Interviewer: The target is the bacterial HTH-type transcriptional regulator NmtR: MVENDHEQISCANLLKVLADETRLAVVRQLMDGPKHVGEINESLGLEQSLLSHHLKTLREAGLVIGDRDGKAVLYSLAPEFKGSRMKDAINLGCCLISFES

The starting nanobody, numbered sequentially along its chain, is: QVQLVESGGGMVQPGGSLRLSCAASGFTINNYAMAWVRRAPGKGPEWVSTITRFTDYAYYADSVKGRFTISRDNAKNTLYLQMNSLKPEDTALYYCARQTMGGILGDVSALDYWGQGTQVTVSS

This is the structural model for those sequences.
């Protein structure tokens, strides 16, 4: 069986995408609101091509949305993951990921 | 197989309203971000609005913000664009389109399937 239909990304797939220290750090920053690529990279210090690859992976998983703002892209968390009342948590629907100690 | 069919266009006076519909077949509309794009005479395509998958969250071009509302009815597999306070500059052929996964909002090259368009004319 070949699954050509990408209608919905499973919780397991979202967790696999988030199981990367760089992508997790990006998502944590975006919990504070939208940021341009340069703002995201201030704390990460990555080569732009590497950060662009991570951002593309997050976009394709549906975790972040890129929005063209002139010549730059503004990144934000996808709205379906913002439904939690906990400010430091990502609501995947199937589970809640919290970053507080 | 994938098909998008727009309807609801017509002629209206400035300040008037129209509601566009887009019937989708060959896929489940809720599983994709869906967009409206317009093409004014002699101009290239202009992104108008996008509704995200699975939610009612929507994004709008600055030129239509506050006047247009994108929505969908998942039971009917249909996308809508409510256009209020219409201006002559809104005159265009309006297309319904499906966004590719990971596409950038406002980037018409990220739209993989398009309908035939429905004409909206706002005459002074």
């Amino acid at each position: 069986m070949v699954e050509n239909d990408h209608e919905q990304i499973s919780c397991a797939n979202l967790l696999k995408v988030l199981a990367d220290e760089t992508r997790l750090a990006v998502v944590r920053q975006l919990m504070d609101g939208p940021k341009h690529v340069g703002e995201i990279n201030e704390s990460l210090g990555l080569e732009q091509s590497l950060l662009s690859h991570h951002l593309k992976t997050l976009r394709e998983a549906g975790l972040v949305i890129g929005d063209r703002d002139g010549k730059a892209v503004l990144y934000s968390l996808a709205p379906e993951f913002k439904g939690s009342r906990m400010k430091d948590a990502i609501n995947l629907g199937c589970c809640l990921i919290s970053f507080e100690s | 197989q994938v098909q998008l069919v727009e309807s609801g266009g017509g002629m209206v006076q400035p300040g008037g309203s129209l509601r566009l519909s887009c019937a989708a077949s060959g896929f489940t509309i809720n599983n994709y971000a869906m967009a409206w794009v317009r093409r004014a005479p002699g101009k290239g395509p202009e992104w108008v609005s996008t509704i995200t998958r699975f939610t009612d969250y929507a994004y709008y071009a600055d030129s239509v913000k506050g006047r247009f509302t994108i929505s969908r009815d998942n039971a009917k597999n249909t996308l809508y664009l409510q256009m209020n306070s219409l201006k002559p500059e809104d005159t265009a052929l309006y297309y319904c389109a499906r966004q590719t996964m990971g596409g950038i909002l406002g980037d018409v090259s990220a739209l993989d399937y398009w309908g035939q368009g429905t004409q909206v004319t706002v005459s002074s």

Designer: All structures and binding effects here are computed, and confirming them would take experiments.

Interviewer: Is the nanobody's Asn31→Tyr mutant predicted to strengthen or weaken binding?

Designer: Predicted to strengthen it. The starting design has no reliable placement on the target, whereas this mutant docks with Tyr31, in CDR1, against the target's His6. An aromatic ring plausibly offers histidine a broader packing surface. This becomes the baseline, the design that further mutations build on.

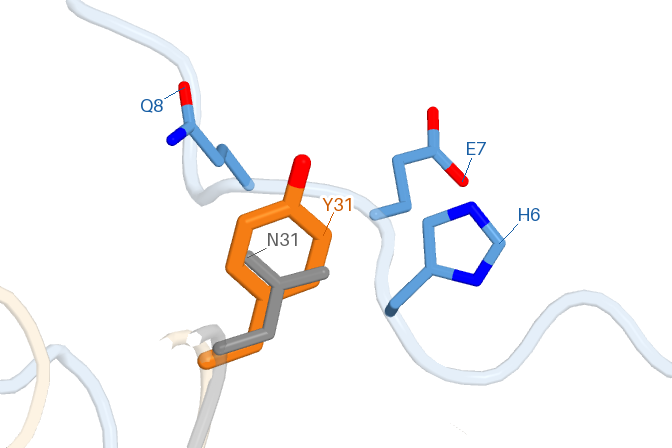
Asn31→Tyr near target His6, Glu7 and Gln8, with the old side chain gray, the new one orange and target residues blue. In every panel, a dashed line is a polar contact in that particular model; the discussion ignores those that don't recur across predictions.

Interviewer: How does Arg53→Ile with Gly102→Gln look for predicted binding?

Designer: Very poor; predicted binding deteriorates sharply. In the baseline, Arg53 in CDR2 forms a salt bridge with target Glu80, and the backbone of Gly102 in CDR3 hydrogen-bonds to target Arg59. The mutant has no convincing docked position, and either mutation could be responsible.

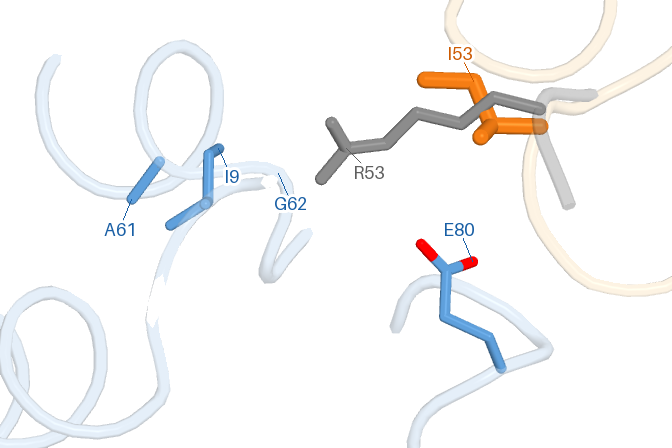
Arg53→Ile, overlaid on the baseline pose, with target Ile9, Ala61, Gly62 and Glu80.

Interviewer: Explain what Phe54→Ile does to modelled binding.

Designer: It greatly impairs modelled binding. Phe54 in CDR2 rests against target Glu80, and with isoleucine no dependable complex emerges. Both are hydrophobic, so the flat ring's shape may be what counts.

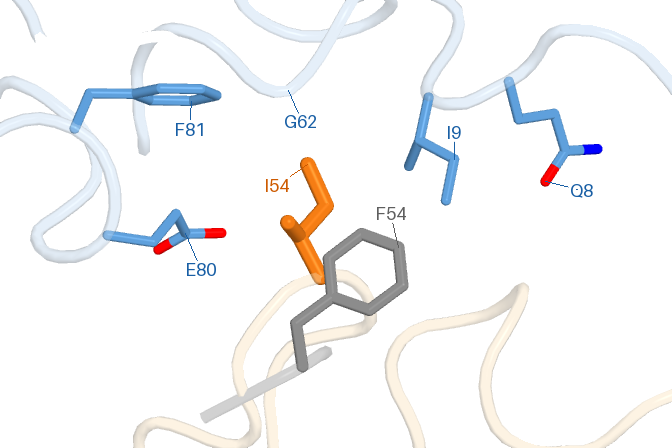
Phe54→Ile with target Gln8, Ile9, Gly62, Glu80 and Phe81.

Interviewer: Does Leu105→Ala make this a better binder in the predictions?

Designer: No, a far worse one is predicted. Leu105 in CDR3 lies against target Ile65 and Asp67, while its backbone hydrogen-bonds to that of Gly66 and Arg68 on the same target strand. With alanine, the docking is uncertain. Alanine can make those backbone bonds too, so the larger side chain may help steady the arrangement.

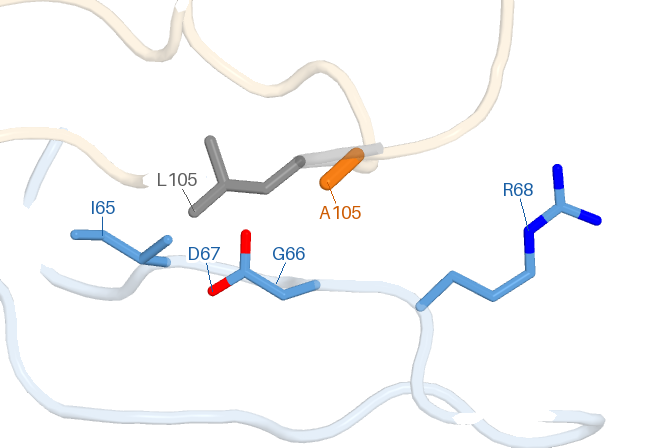
Leu105→Ala with target Ile65, Gly66, Asp67 and Arg68.

Interviewer: Is Arg53→Thr with Phe54→Asn expected to strengthen or weaken binding?

Designer: Expected to weaken it greatly. These CDR2 neighbours both engage target Glu80, arginine through charge and phenylalanine through packing. The small polar replacements offer neither charge nor ring, which may be why the nanobody finds no clear position.

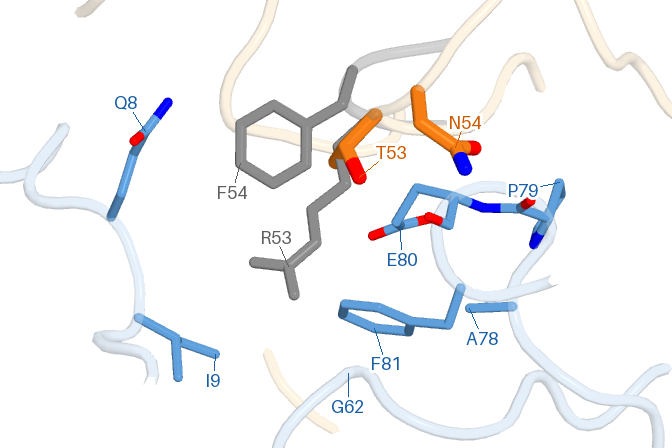
Arg53→Thr and Phe54→Asn, overlaid on the baseline pose, with target residues including Gln8, Pro79, Glu80 and Phe81.

Interviewer: How does Tyr31→Gln look?

Designer: Poor, with a large fall in computed binding. Tyr31 leans on target His6, and the glutamine mutant cannot be placed reliably. In this baseline, at least, a flexible polar side chain seems a weak substitute for the ring.

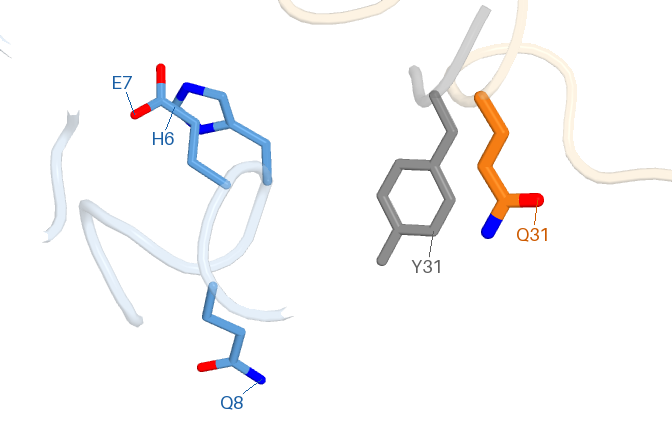
Tyr31→Gln with target His6, Glu7 and Gln8.

Interviewer: Explain what Phe54→Gly does.

Designer: It severely impairs predicted binding. Glycine removes the side chain that meets target Glu80, and no trustworthy complex results. As with isoleucine, the missing ring is a likely cause, and glycine may also loosen CDR2.

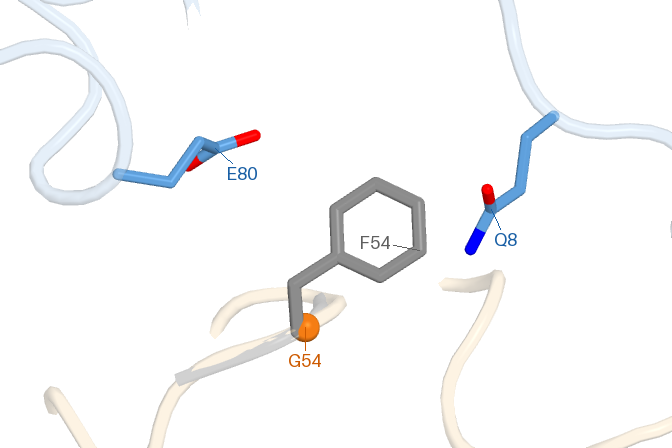
Phe54→Gly, overlaid on the baseline pose, with target Gln8 and Glu80.

Interviewer: Do Tyr57→Asp and Met101→Arg together make a better predicted binder?

Designer: Yes, they are predicted to, and both enter the baseline. In CDR2, Asp57 sits against target Pro79, as tyrosine does. In CDR3, Met101 only grazes target Glu60, while Arg101 brushes target Asn4, Glu7 and Glu60. A positive charge may suit those acidic neighbours, but the contacts are faint, and neither mutation can be credited alone.

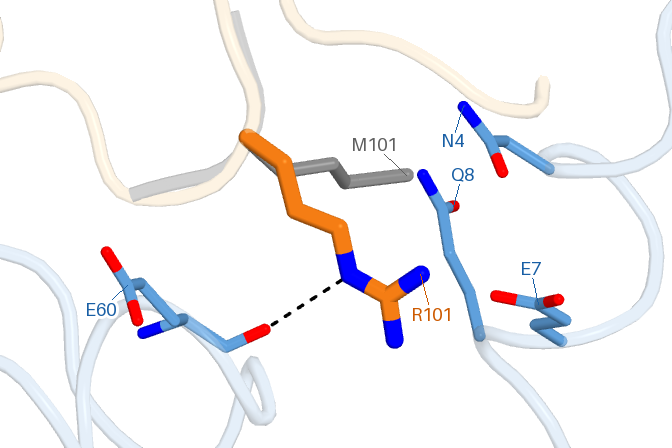
Met101→Arg with target Asn4, Glu7, Gln8 and Glu60.

Interviewer: Is Arg53→Asn predicted to strengthen or weaken binding?

Designer: Predicted to weaken it drastically. Short, neutral asparagine cannot reproduce the salt bridge to target Glu80, and the nanobody's placement becomes doubtful. Here Arg53 changes alone, which supports the idea that its reach and charge matter.

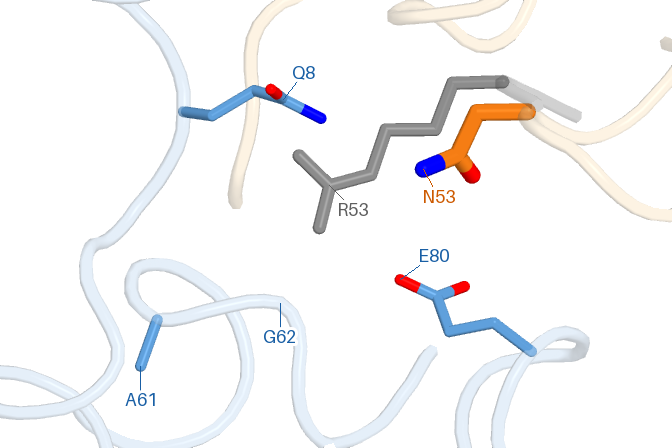
Arg53→Asn with target Gln8, Ala61, Gly62 and Glu80.

Interviewer: How does Gly102→Gln look on its own?

Designer: Very poor; modelled binding drops steeply. Gly102 hydrogen-bonds through its backbone to target Arg59, and the mutant has no settled docking. A side chain may crowd that close approach or disfavor a backbone shape that glycine adopts easily.

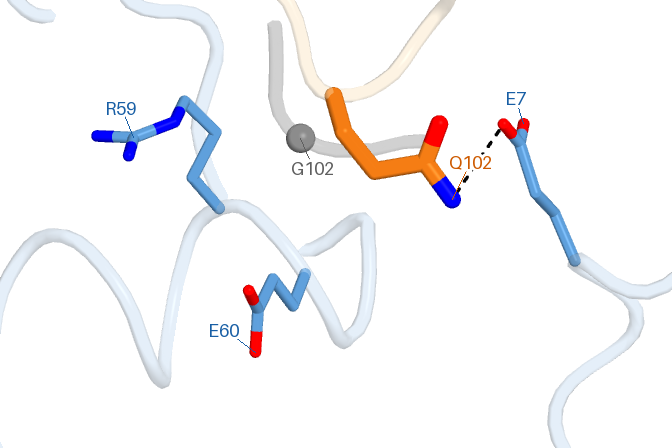
Gly102→Gln with target Glu7, Arg59 and Glu60.

Interviewer: Explain the effect of Ile104→Tyr.

Designer: It strongly impairs predicted binding. Ile104 in CDR3 nestles against target Arg59, Asp67, Arg68 and Val73. Tyrosine trades Asp67 for Gly66 and adds a hydrogen bond to Arg59, but the nanobody's Leu105 loses its backbone bond to target Arg68. The bulky ring seems to disturb the strand pairing, outweighing the new bond.

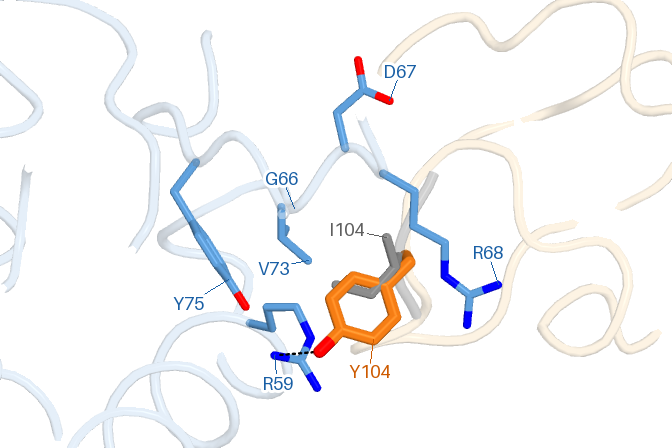
Ile104→Tyr with target Arg59, Gly66, Asp67, Arg68, Val73 and Tyr75.

Interviewer: Does Leu105→Ile make a better binder, by the predictions?

Designer: Yes, predicted binding improves, and Ile105 joins the baseline. Both residues make the backbone bonds to target Gly66 and Arg68, but isoleucine also packs against Asp67, which leucine no longer does in the preceding baseline. Branching near the backbone favors an extended conformation, which may suit pairing with a strand.

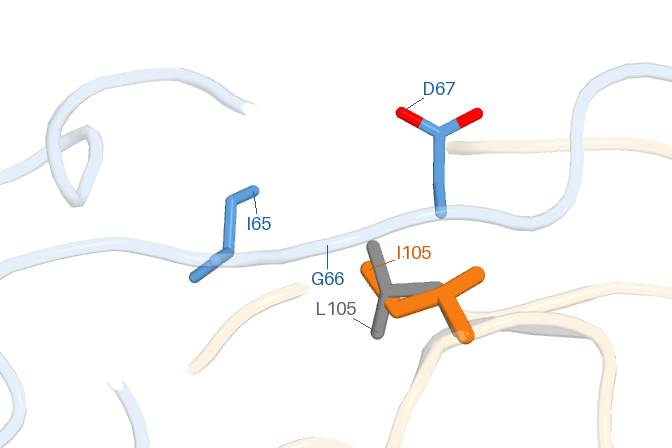
Leu105→Ile with target Ile65, Gly66 and Asp67.

Interviewer: Is Arg98→Lys with Ile105→Ala expected to strengthen or weaken binding?

Designer: Expected to weaken it greatly. Arg98 in CDR3 forms a salt bridge with target Glu3, whereas lysine, despite its charge, holds no lasting contact. Ala105 keeps the backbone bonds and the contact with target Asp67.

Elsewhere, the nanobody's Tyr59 gains a hydrogen bond to target Asp67 and its Ile104 meets target Gly66, but its Thr52 and Asp57 leave target Pro79, and its Thr55 leaves target Glu80. That suggests a shifted interface, though the two mutations' shares cannot be separated.

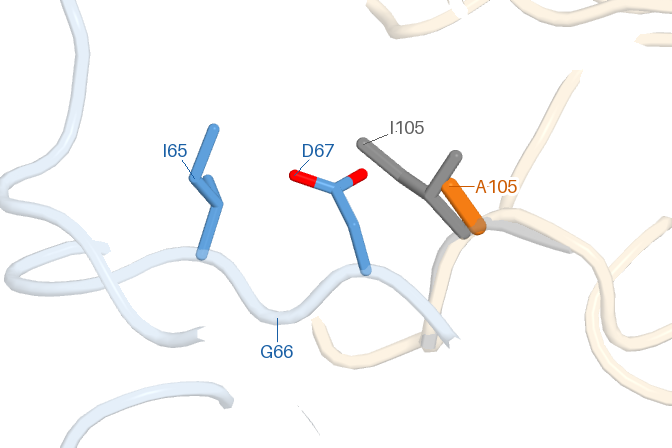
Ile105→Ala with target Ile65, Gly66 and Asp67.

Interviewer: How does Phe54→Asn with Gly102→Phe look?

Designer: Poor; computed binding deteriorates heavily, with no credible docking. One mutation removes the ring lying against target Glu80, and the other adds bulk where the nanobody's backbone meets target Arg59. Each position is sensitive alone, so either might suffice.

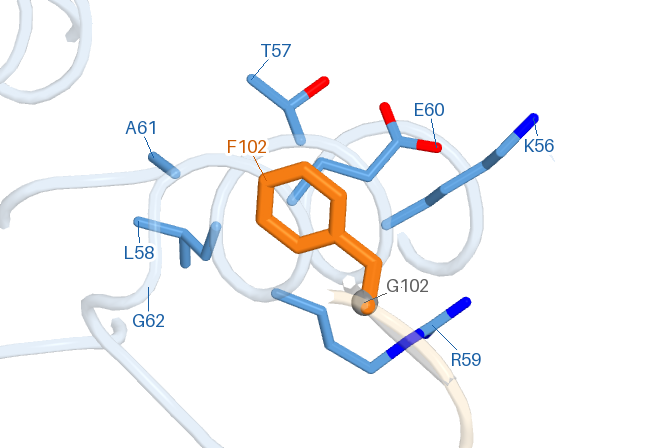
Gly102→Phe, overlaid on the baseline pose, with target Lys56 through Gly62.

Interviewer: Explain what Tyr31→Asn does.

Designer: It leaves predicted binding about unchanged, and the baseline keeps tyrosine. Tyr31 packs against target Asp5 and His6, which asparagine merely skims. The contacts don't explain why this exchange matters in the starting design but not here; perhaps the mutations adopted since make the ring dispensable.

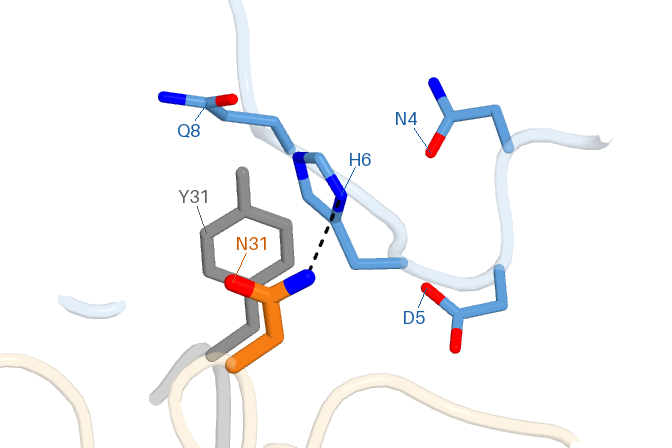
Tyr31→Asn with target Asn4, Asp5, His6 and Gln8.

Interviewer: Does Ile104→Phe make a better predicted binder?

Designer: No, it is predicted to be much worse. In this baseline Ile104 touches target Arg59, Asp67 and Val73. Phenylalanine keeps Arg59 and Val73 but exchanges Asp67 for Gly66 and Arg68. Since tyrosine fares similarly, the ring itself probably fits badly, with or without a hydroxyl.

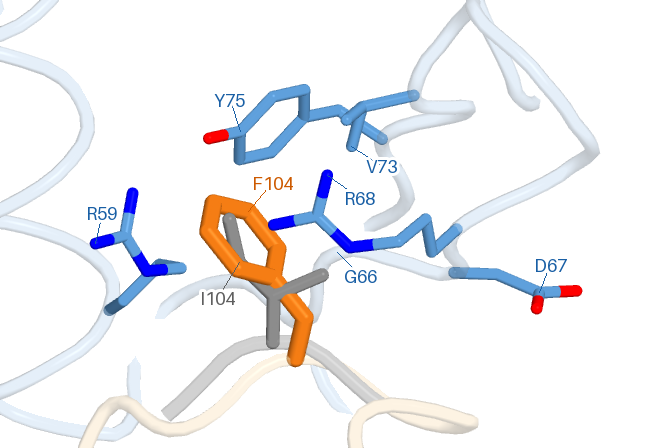
Ile104→Phe with target Arg59, Gly66, Asp67, Arg68, Val73 and Tyr75.

Interviewer: Is Thr55→Leu predicted to strengthen or weaken binding?

Designer: Predicted to weaken it. At this CDR2 position both residues lie against target Pro79 and Glu80, so the contacts give no explanation. A small polar side chain may simply sit more comfortably beside a glutamate.

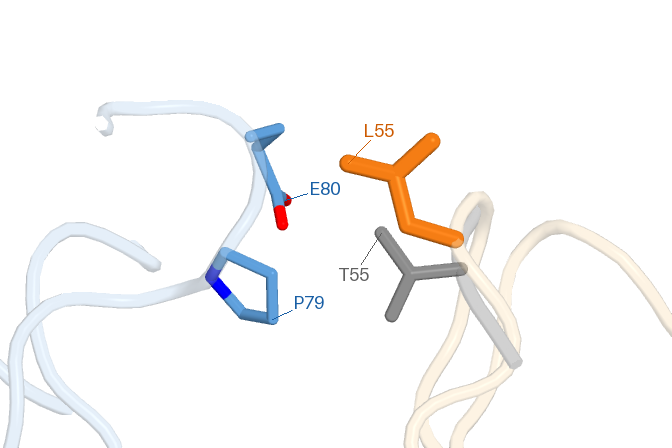
Thr55→Leu with target Pro79 and Glu80.

Interviewer: How does Gly102→Tyr look?

Designer: Very poor; predicted binding falls a long way. The baseline's backbone bond to target Arg59 gives way to an ill-defined complex. As with glutamine, the position seems to lack the room or backbone geometry for a large side chain.

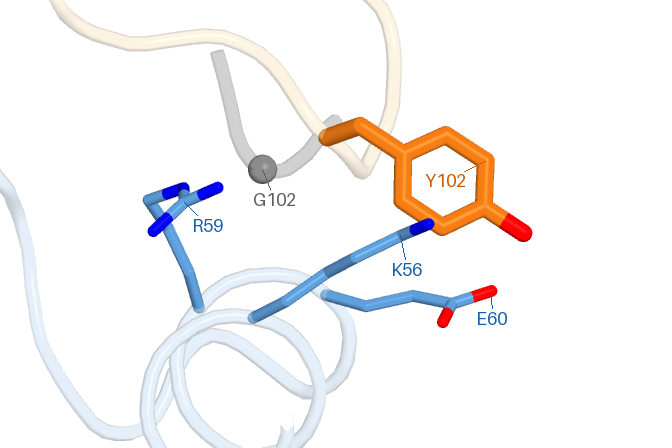
Gly102→Tyr with target Lys56, Arg59 and Glu60.

Interviewer: Which design ranks best overall?

Designer: The one carrying Asn31→Tyr, Tyr57→Asp, Met101→Arg and Leu105→Ile. It is predicted to bind far better than the start, with a confidently modelled interface.

Its sequence is: QVQLVESGGGMVQPGGSLRLSCAASGFTINYYAMAWVRRAPGKGPEWVSTITRFTDDAYYADSVKGRFTISRDNAKNTLYLQMNSLKPEDTALYYCARQTRGGIIGDVSALDYWGQGTQVTVSS

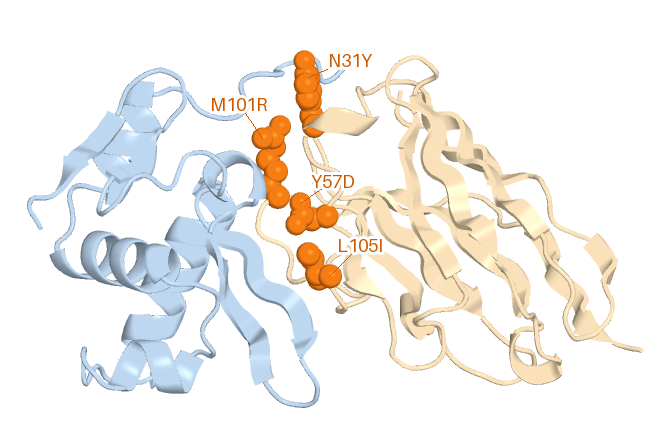
The whole final complex, with the target pale blue, the nanobody pale orange and side chains that differ from the start as orange spheres.

Interviewer: What does this target want from a binder?

Designer: The predictions favor a CDR3 that pairs backbone to backbone with the target strand at Gly66 and Arg68. On the nanobody, that goes with isoleucine at 105, isoleucine over an aromatic at 104, and glycine at 102 beside target Arg59. Salt bridges accompany this pairing, from nanobody Arg98 to target Glu3 and from nanobody Asp107 to target Arg68, though neither is tested alone.

In CDR2, they favor gathering around target Pro79 and Glu80, with arginine at 53 for charge, phenylalanine at 54 for packing and compact threonine at 55. The nanobody's Asp57 and Arg101 are favored as a pair, while its Tyr31 helps the starting design but matters little in the final one.

They disfavor removing the nanobody's charge at 53 or ring at 54, adding bulk at 55, 102 or 104, and shrinking 105 to alanine.